# A nanobody against a PadR family regulator

The binder, a nanobody, covered a largely nonpolar surface of a PadR family transcriptional regulator from Flavobacterium, formed by helices and adjoining loops and edged with polar and charged groups. All structures and binding outcomes here were predicted by modeling, and none was measured.

Target sequence: MKPEEIISWIFLALGISSKNEAVGYERISQIADGINHAIPTHKEIQFSINWLISKNLVSKNDKKYSLSENGKILFSKSEIKSQILLSLWKELEHEIKLLNSDIA

Starting nanobody: QVQLVESGGGLVQAGGTLKLSCAASGSISYISITAWYRQAPGKQRELVASINIIGKPRYADSVKGRFTISKDNAENTLYLRMNSLKPEDTAVYYCKASVFSGADLYEYWGQGTQVTVSS

The predicted pose of the binder on its target:
Amino acid sequence: MKPEEIISWIFLALGISSKNEAVGYERISQIADGINHAIPTHKEIQFSINWLISKNLVSKNDKKYSLSENGKILFSKSEIKSQILLSLWKELEHEIKLLNSDIA
Amino acid sequence: QVQLVESGGGLVQAGGTLKLSCAASGSISYISITAWYRQAPGKQRELVASINIIGKPRYADSVKGRFTISKDNAENTLYLRMNSLKPEDTAVYYCKASVFSGADLYEYWGQGTQVTVSS
């Protein structure tokens, strides 16, 4: 998988799993596996979370993670377009590719 | 409530072909249908094939080269095309889905479709 596809996968897992409270790596991995029928590596989760924090989309508190205010806005914008999991994942990947350009 | 419906099973002679389908009845929001399992009489349920949401398939060794798993991107429908069927492929075939409700993950199984391969 390419980096933006991995990041969007983990972001989707966070958007689903952290609706009520911040979650740790184990919960993120469980939900990501449920989305894609594949267990993300620790490195994939760590890389994705670090990138998402650097873009102010994810907040960290004591080894737990949730969407920031900007992350919630981006997630909701994408959810309005589709709640079919593959379509939602690809919409988030599109948004992440836009943020990964040197323009931002 | 979500129900998974398998179809396409039946009786076929060895060497024959069948195509199984699995679709969710009801809402298709926040569902991922990604795997086929089978259970022969007196045996444990076993994974036959899986496909991740982006389309990468995996197969049990016993079916590699004969079975093809696929997914319809628009309809959230899972397929299994079974070629060169053997009597040992006789089983009830089940699809499995993950369903997200709020922050929670639930797994659902279909009721199954019988595949019978005669010698």
């Amino acid at each position: 998988m390419k980096p933006e596809e991995i990041i969007s996968w983990i972001f989707l897992a966070l958007g689903i799993s952290s609706k009520n409270e911040a979650v740790g790596y184990e919960r993120i991995s469980q939900i990501a596996d449920g989305i894609n029928h594949a267990i993300p590596t620790h490195k994939e989760i760590q890389f994705s979370i670090n990138w998402l924090i650097s873009k102010n989309l994810v907040s960290k508190n004591d080894k737990k993670y949730s969407l920031s205010e900007n992350g919630k806005i981006l997630f909701s914008k994408s959810e309005i377009k589709s709640q079919i999991l593959l379509s939602l994942w690809k919409e988030l990947e599109h948004e992440i590719k836009l943020l990964n350009s040197d323009i931002a | 409530q979500v129900q998974l419906v398998e179809s396409g099973g039946g009786l076929v002679q060895a060497g024959g072909t069948l195509k199984l389908s699995c679709a969710a009845s009801g809402s298709i929001s926040y569902i991922s249908i990604t795997a086929w399992y089978r259970q022969a009489p007196g045996k444990q349920r076993e994974l036959v094939a899986s496909i991740n949401i982006i389309g990468k398939p995996r197969y049990a060794d016993s079916v590699k080269g004969r079975f093809t798993i696929s997914k319809d991107n628009a309809e959230n429908t899972l397929y299994l095309r079974m070629n060169s069927l053997k009597p040992e492929d006789t089983a009830v075939y089940y699809c499995k889905a993950s369903v997200f409700s709020g922050a929670d993950l639930y797994e659902y199984w279909g009721q199954g479709t019988q595949v019978t391969v005669s010698s």

Numbering is sequential along each chain, rather than by an antibody scheme. Each trial mutated the baseline, the best design up to that point.

## Trial 1: Y30→I

The CDR1 mutation Y30→I was predicted to be strongly destabilizing for binding. The tyrosine had packed against target I16, Q83 and L88 and hydrogen-bonded to E79, while its backbone paired with that of Q83. Isoleucine lacks both the ring and the hydroxyl, which may have mattered, but no reliable bound structure emerged to show how. The baseline stayed.

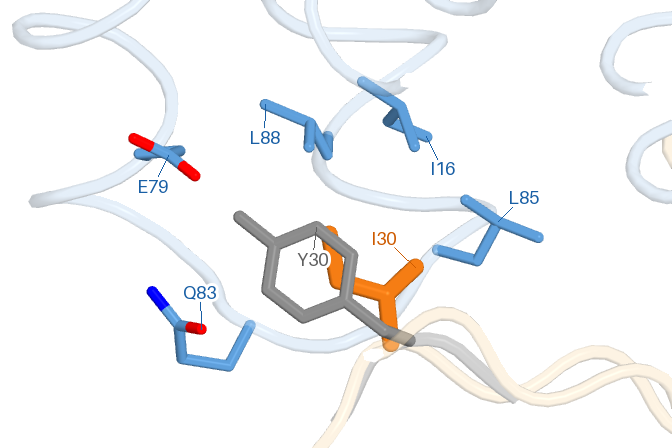
Y30→I beside target I16, E79, Q83 and L88, with the old side chain gray, the new one orange and target residues blue. Dashes in these pictures mark polar contacts in a single prediction; only those that persist from model to model count as bonds in the text.

## Trial 2: T34→M

In CDR1, T34→M made the binder stickier toward the target in the model. Threonine had touched target H37, whereas methionine made no lasting contact. Nearby, binder S29 and S32 gained hydrogen bonds to the backbones of target L85 and G34, and Y30 gained packing on L85. In exchange, S29 lost its bond to Q83, and Y30 lost I16 and E79. Methionine may therefore have acted indirectly, by reseating the loop. It joined the baseline.

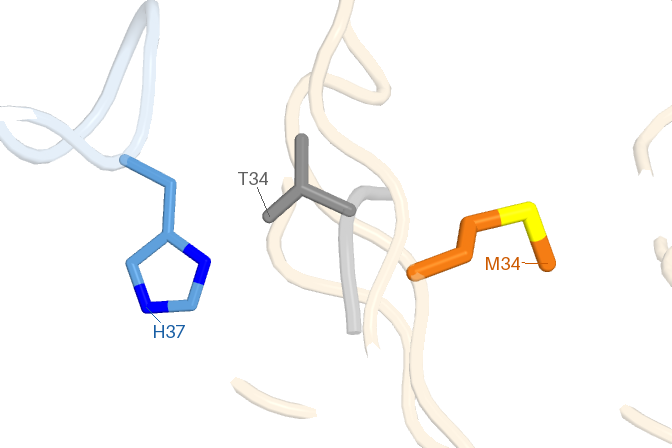
T34→M near target H37.

## Trial 3: R58→Y

For the CDR2 mutant R58→Y, predicted binding was diminished. Arginine had hydrogen-bonded to the backbone of target H37, and tyrosine found no consistent partner. A long, flexible donor probably reached that backbone more easily than a rigid ring could. R58 was retained.

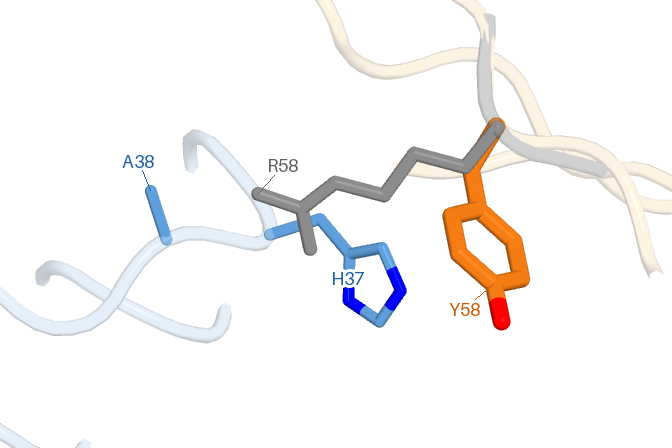
R58→Y near target H37 and A38.

## Trial 4: I53→Y

With I53→Y in CDR2, the complex was expected to be far less stable. Isoleucine had nestled among target I35, L85, L86 and W89. The mutant could not be placed on the target with confidence, so crowding of this hydrophobic patch by the larger ring was only a plausible explanation. The mutation was discarded.

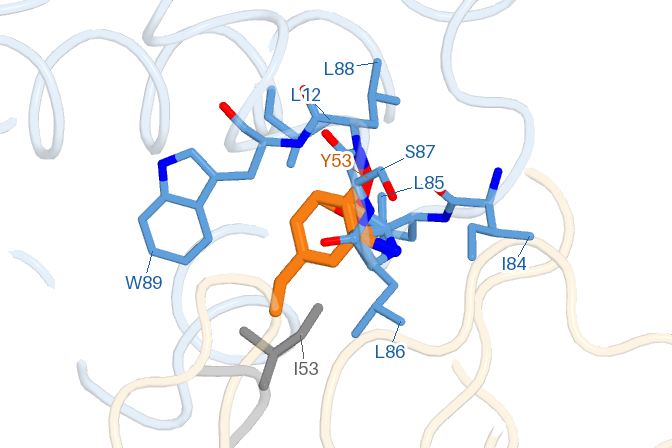
I53→Y near target L85, L86, L88 and W89.

## Trial 5: I33→H

Following I33→H in CDR1, the modeled complex was about equally stable. Isoleucine had packed against target G34 and H37, and histidine kept only H37. The position apparently tolerated a more polar side chain, but without a gain the baseline kept I33.

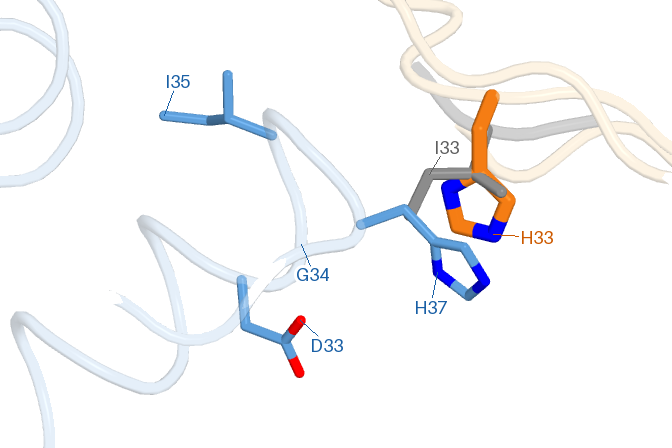
I33→H beside target G34 and H37.

## Trial 6: S32→P and N52→G

The variant combining S32→P in CDR1 with N52→G in CDR2 had far lower predicted affinity than the baseline. Serine had hydrogen-bonded to the backbone of target G34 and touched I35. Asparagine had packed against target N36 and bonded to both its backbone and its side chain. Neither proline nor glycine offers a side-chain hydrogen bond, and both can alter loop shape. No dependable binding geometry was found, and the two effects could not be separated. Neither mutation was kept.

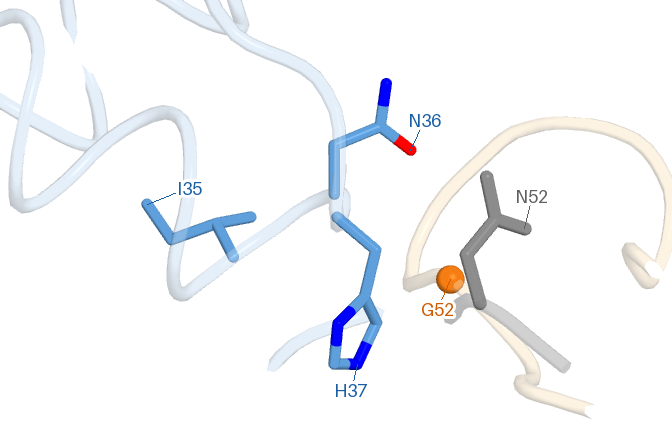
N52→G near target I35, N36 and H37.

## Trial 7: F100→Q

The CDR3 mutation F100→Q was computed to destabilize binding severely. Phenylalanine had lain against target I16, I31, G34, I35 and L85, which glutamine only grazed. Binder L105 picked up target G34, while A103 lost I16. A polar amide was probably a poor partner for this hydrocarbon-rich pocket, and F100 stayed.

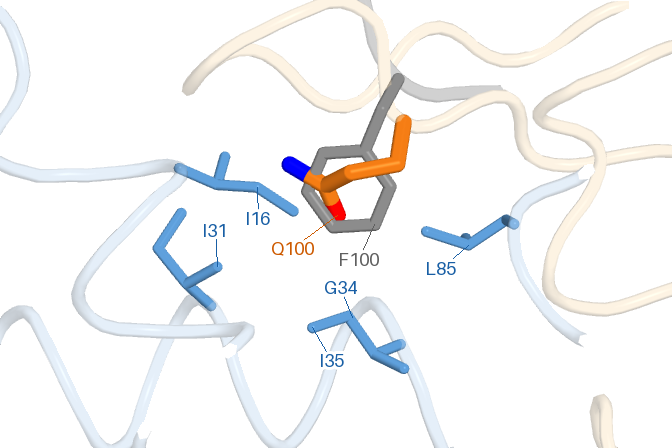
F100→Q among target I16, I31, G34, I35 and L85.

## Trial 8: S29→R and Y106→V

Together, S29→R in CDR1 and Y106→V in CDR3 made the binder stickier in the prediction. Arginine preserved serine's backbone pairing with target L85, added a hydrogen bond to the backbone of S82, and packed along Q83 and I84. Neither residue at binder position 106 engaged the target consistently.

Binder Y30 regained target I16, E79 and L88, while binder I33, I53 and A103 each lost some packing. This trial alone could not apportion the credit. Both mutations entered the baseline.

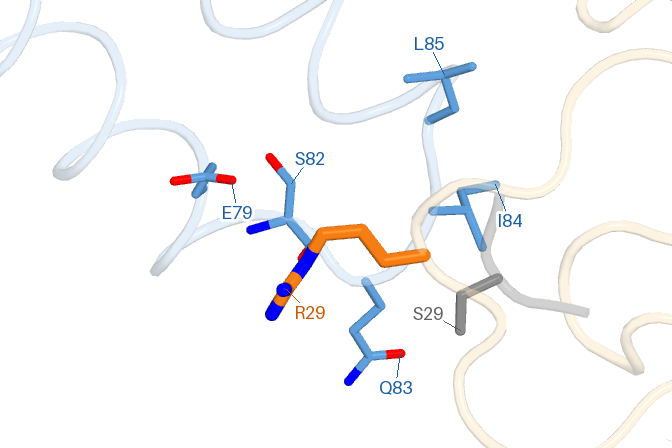
S29→R beside target S82, Q83, I84 and L85.

## Trial 9: R29→S

In the revertant R29→S, which retained V106, modeled binding was diminished. Serine kept the backbone pairing with target L85 but gave up S82, Q83 and I84. Binder I33, I53 and A103 recovered their packing, but Y30 lost target I16 and L88, and framework N73 lost I84.

This comparison isolated a benefit of arginine, probably its ability to lie along the target loop and donate a hydrogen bond at its tip. R29 remained.

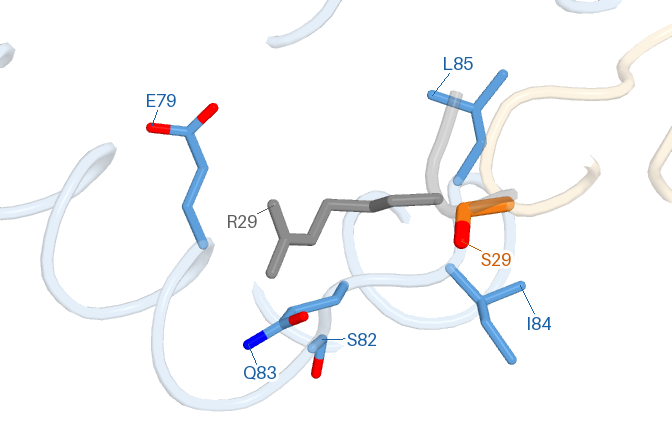
R29→S beside target S82, Q83, I84 and L85.

## Trial 10: F100→W

Once CDR3 acquired F100→W, the complex was expected to be less stable. Tryptophan kept phenylalanine's contacts with target I16, I31, G34 and I35 but missed L85. The pocket seemed to select for shape as well as hydrophobicity, since a larger ring reached less of it. F100 was kept.

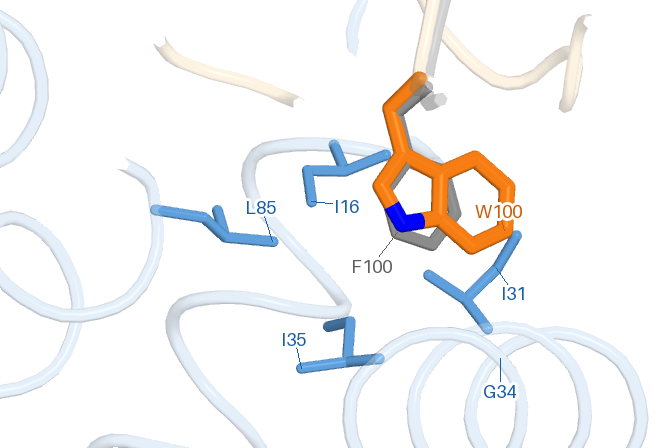
F100→W among target I16, I31, G34, I35 and L85.

## Trial 11: I33→V

After I33→V in CDR1, the predicted complex was less stable. Both side chains packed against target H37, so the contacts did not explain the loss. Histidine had been tolerated on an earlier baseline, hinting that size mattered more here than hydrophobicity. I33 stayed.

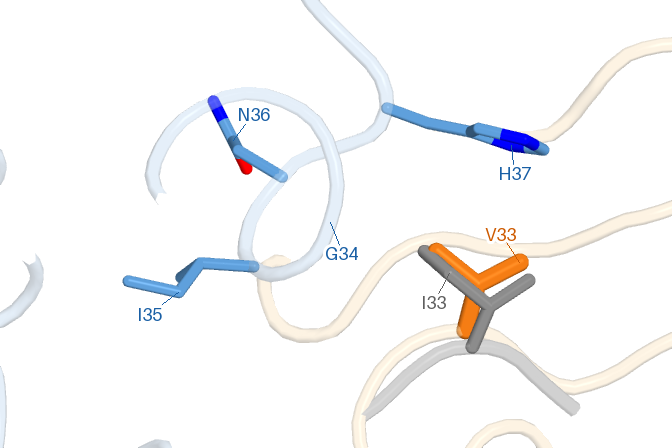
I33→V near target G34 and H37.

## Trial 12: F100→A

The CDR3 variant F100→A had lower computed affinity than the baseline. Alanine touched only target I16, leaving I31, G34, I35 and L85. Binder L105 took up I31 and G34, and A103 exchanged packing on target S17 for R27.

This partial compensation, and the absence of a polar group in the pocket, may explain why alanine cost less than glutamine had on an earlier baseline. Phenylalanine was retained.

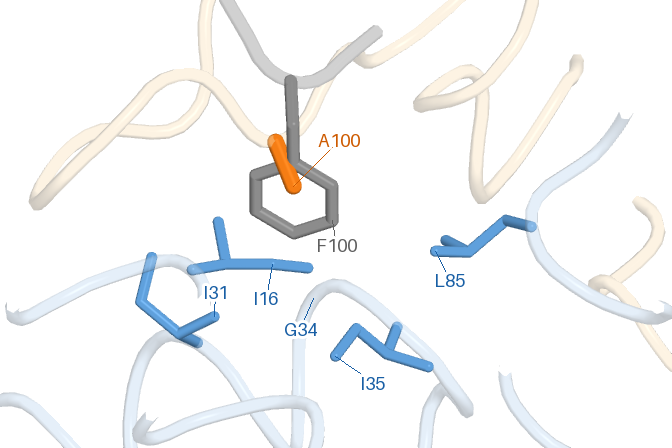
F100→A among target I16, I31, G34, I35 and L85.

## Trial 13: I53→V

The CDR2 mutation I53→V was predicted to stabilize binding. Valine kept isoleucine's contacts with target L85, L86 and W89 and restored the one with I35, while binder I33 regained target G34. Removing one carbon may have let the loop settle closer. Together with the tyrosine result, this suggested a patch with little room to spare. V53 joined the baseline.

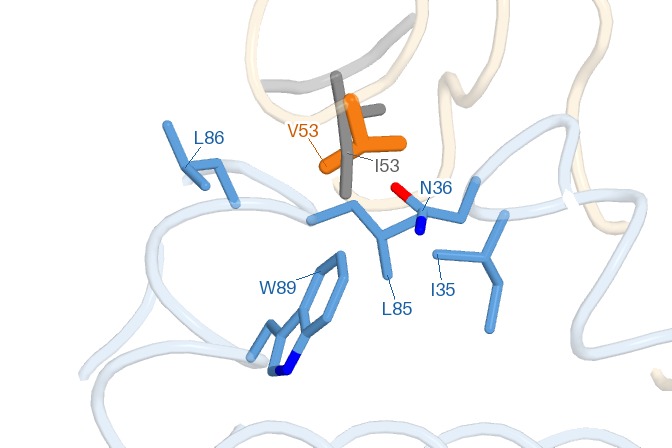
I53→V among target I35, L85, L86 and W89.

## Trial 14: I54→K and E107→P

The pair I54→K in CDR2 and E107→P in CDR3 left the modeled binder about as sticky as before. Lysine maintained isoleucine's packing on target W89, added L86 and formed a salt bridge with E5. Position 107 had no persistent target contact in either form. However, binder V53 lost L86, and D104 lost its salt bridge with target R27. Gains and losses may have canceled, and the baseline was unchanged.

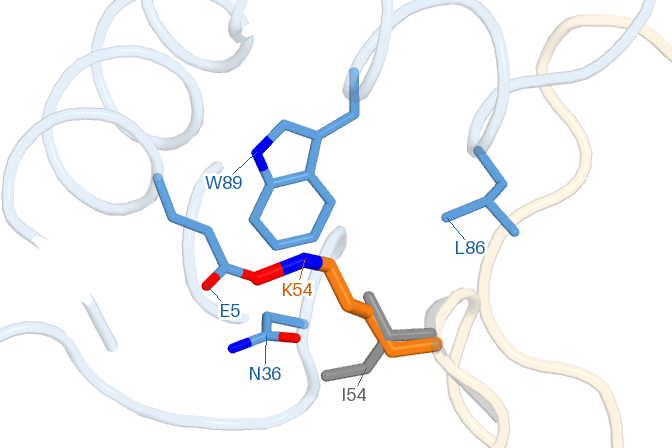
I54→K near target E5, L86 and W89.

## Trial 15: M34→T and I54→K

In the double mutant M34→T (CDR1) and I54→K (CDR2), predicted binding was greatly diminished. Lysine again paired with target E5 and kept W89, while neither residue at binder position 34 held a target contact. Binder R58 gained a hydrogen bond to target H37, but V53 lost L86 and N73 lost I84.

Trials 2 and 14 made the loss of methionine the likelier cause, although this pair did not isolate it. Both mutations were dropped.

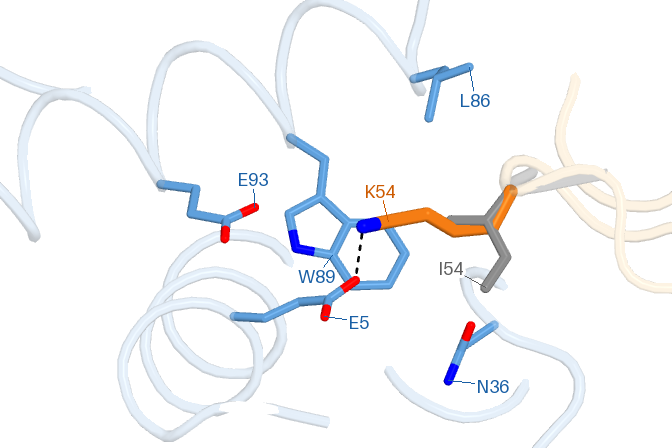
I54→K near target E5, L86, W89 and E93.

## Trial 16: I54→K and P57→A

With I54→K and P57→A, both in CDR2, the complex was expected to be about as stable as before. Lysine retained target W89 and added L86 and the E5 salt bridge, but also approached the like-charged K90. Neither proline nor alanine at position 57 reliably touched the target, and binder V53 lost target I35. Repulsion and lost packing may have offset the salt bridge. The baseline stood.

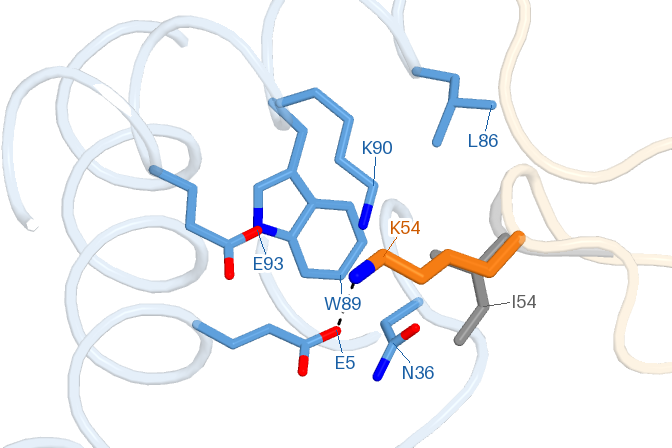
I54→K near target E5, L86, W89 and K90.

## The resulting design

The best design came from trial 13 and carried S29→R, T34→M, I53→V and Y106→V. Its interface was modeled with confidence, and it was predicted to bind far better than the starting nanobody.

Final nanobody: QVQLVESGGGLVQAGGTLKLSCAASGSIRYISIMAWYRQAPGKQRELVASINVIGKPRYADSVKGRFTISKDNAENTLYLRMNSLKPEDTAVYYCKASVFSGADLVEYWGQGTQVTVSS

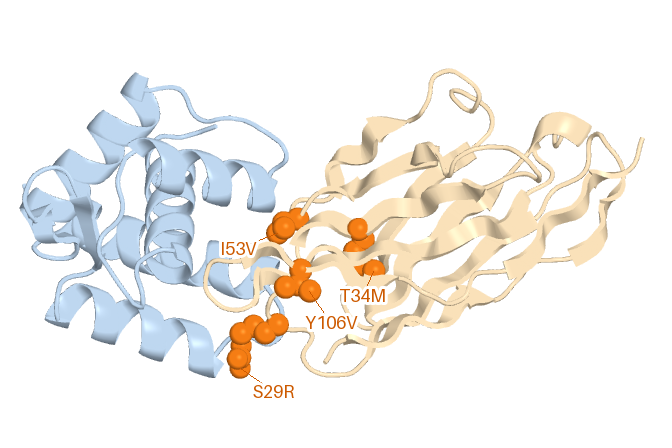
The final complex, with the target pale blue, the binder pale orange and side chains that differ from the start as orange spheres.

## What the target wanted

The predictions favored closely fitted hydrophobic side chains at two binder positions: phenylalanine at 100, against target I16, I31, G34, I35 and L85, and compact valine at 53, against I35, L85, L86 and W89. Around them, they favored tyrosine at 30, combining packing with a hydrogen bond to target E79, and arginines at 29 and 58, reaching the backbones of target S82 and H37. Binder S32 and N52 supplied further hydrogen bonds but were tested only together. Methionine was preferred at 34 despite making no steady contact.

The predictions disfavored a polar, smaller or bulkier replacement at 100, a large ring at 53, shortening position 33 to valine, and removing the hydrogen-bonding side chains around the hydrophobic center. A salt bridge from position 54 to target E5 brought no net predicted gain in any combination tried.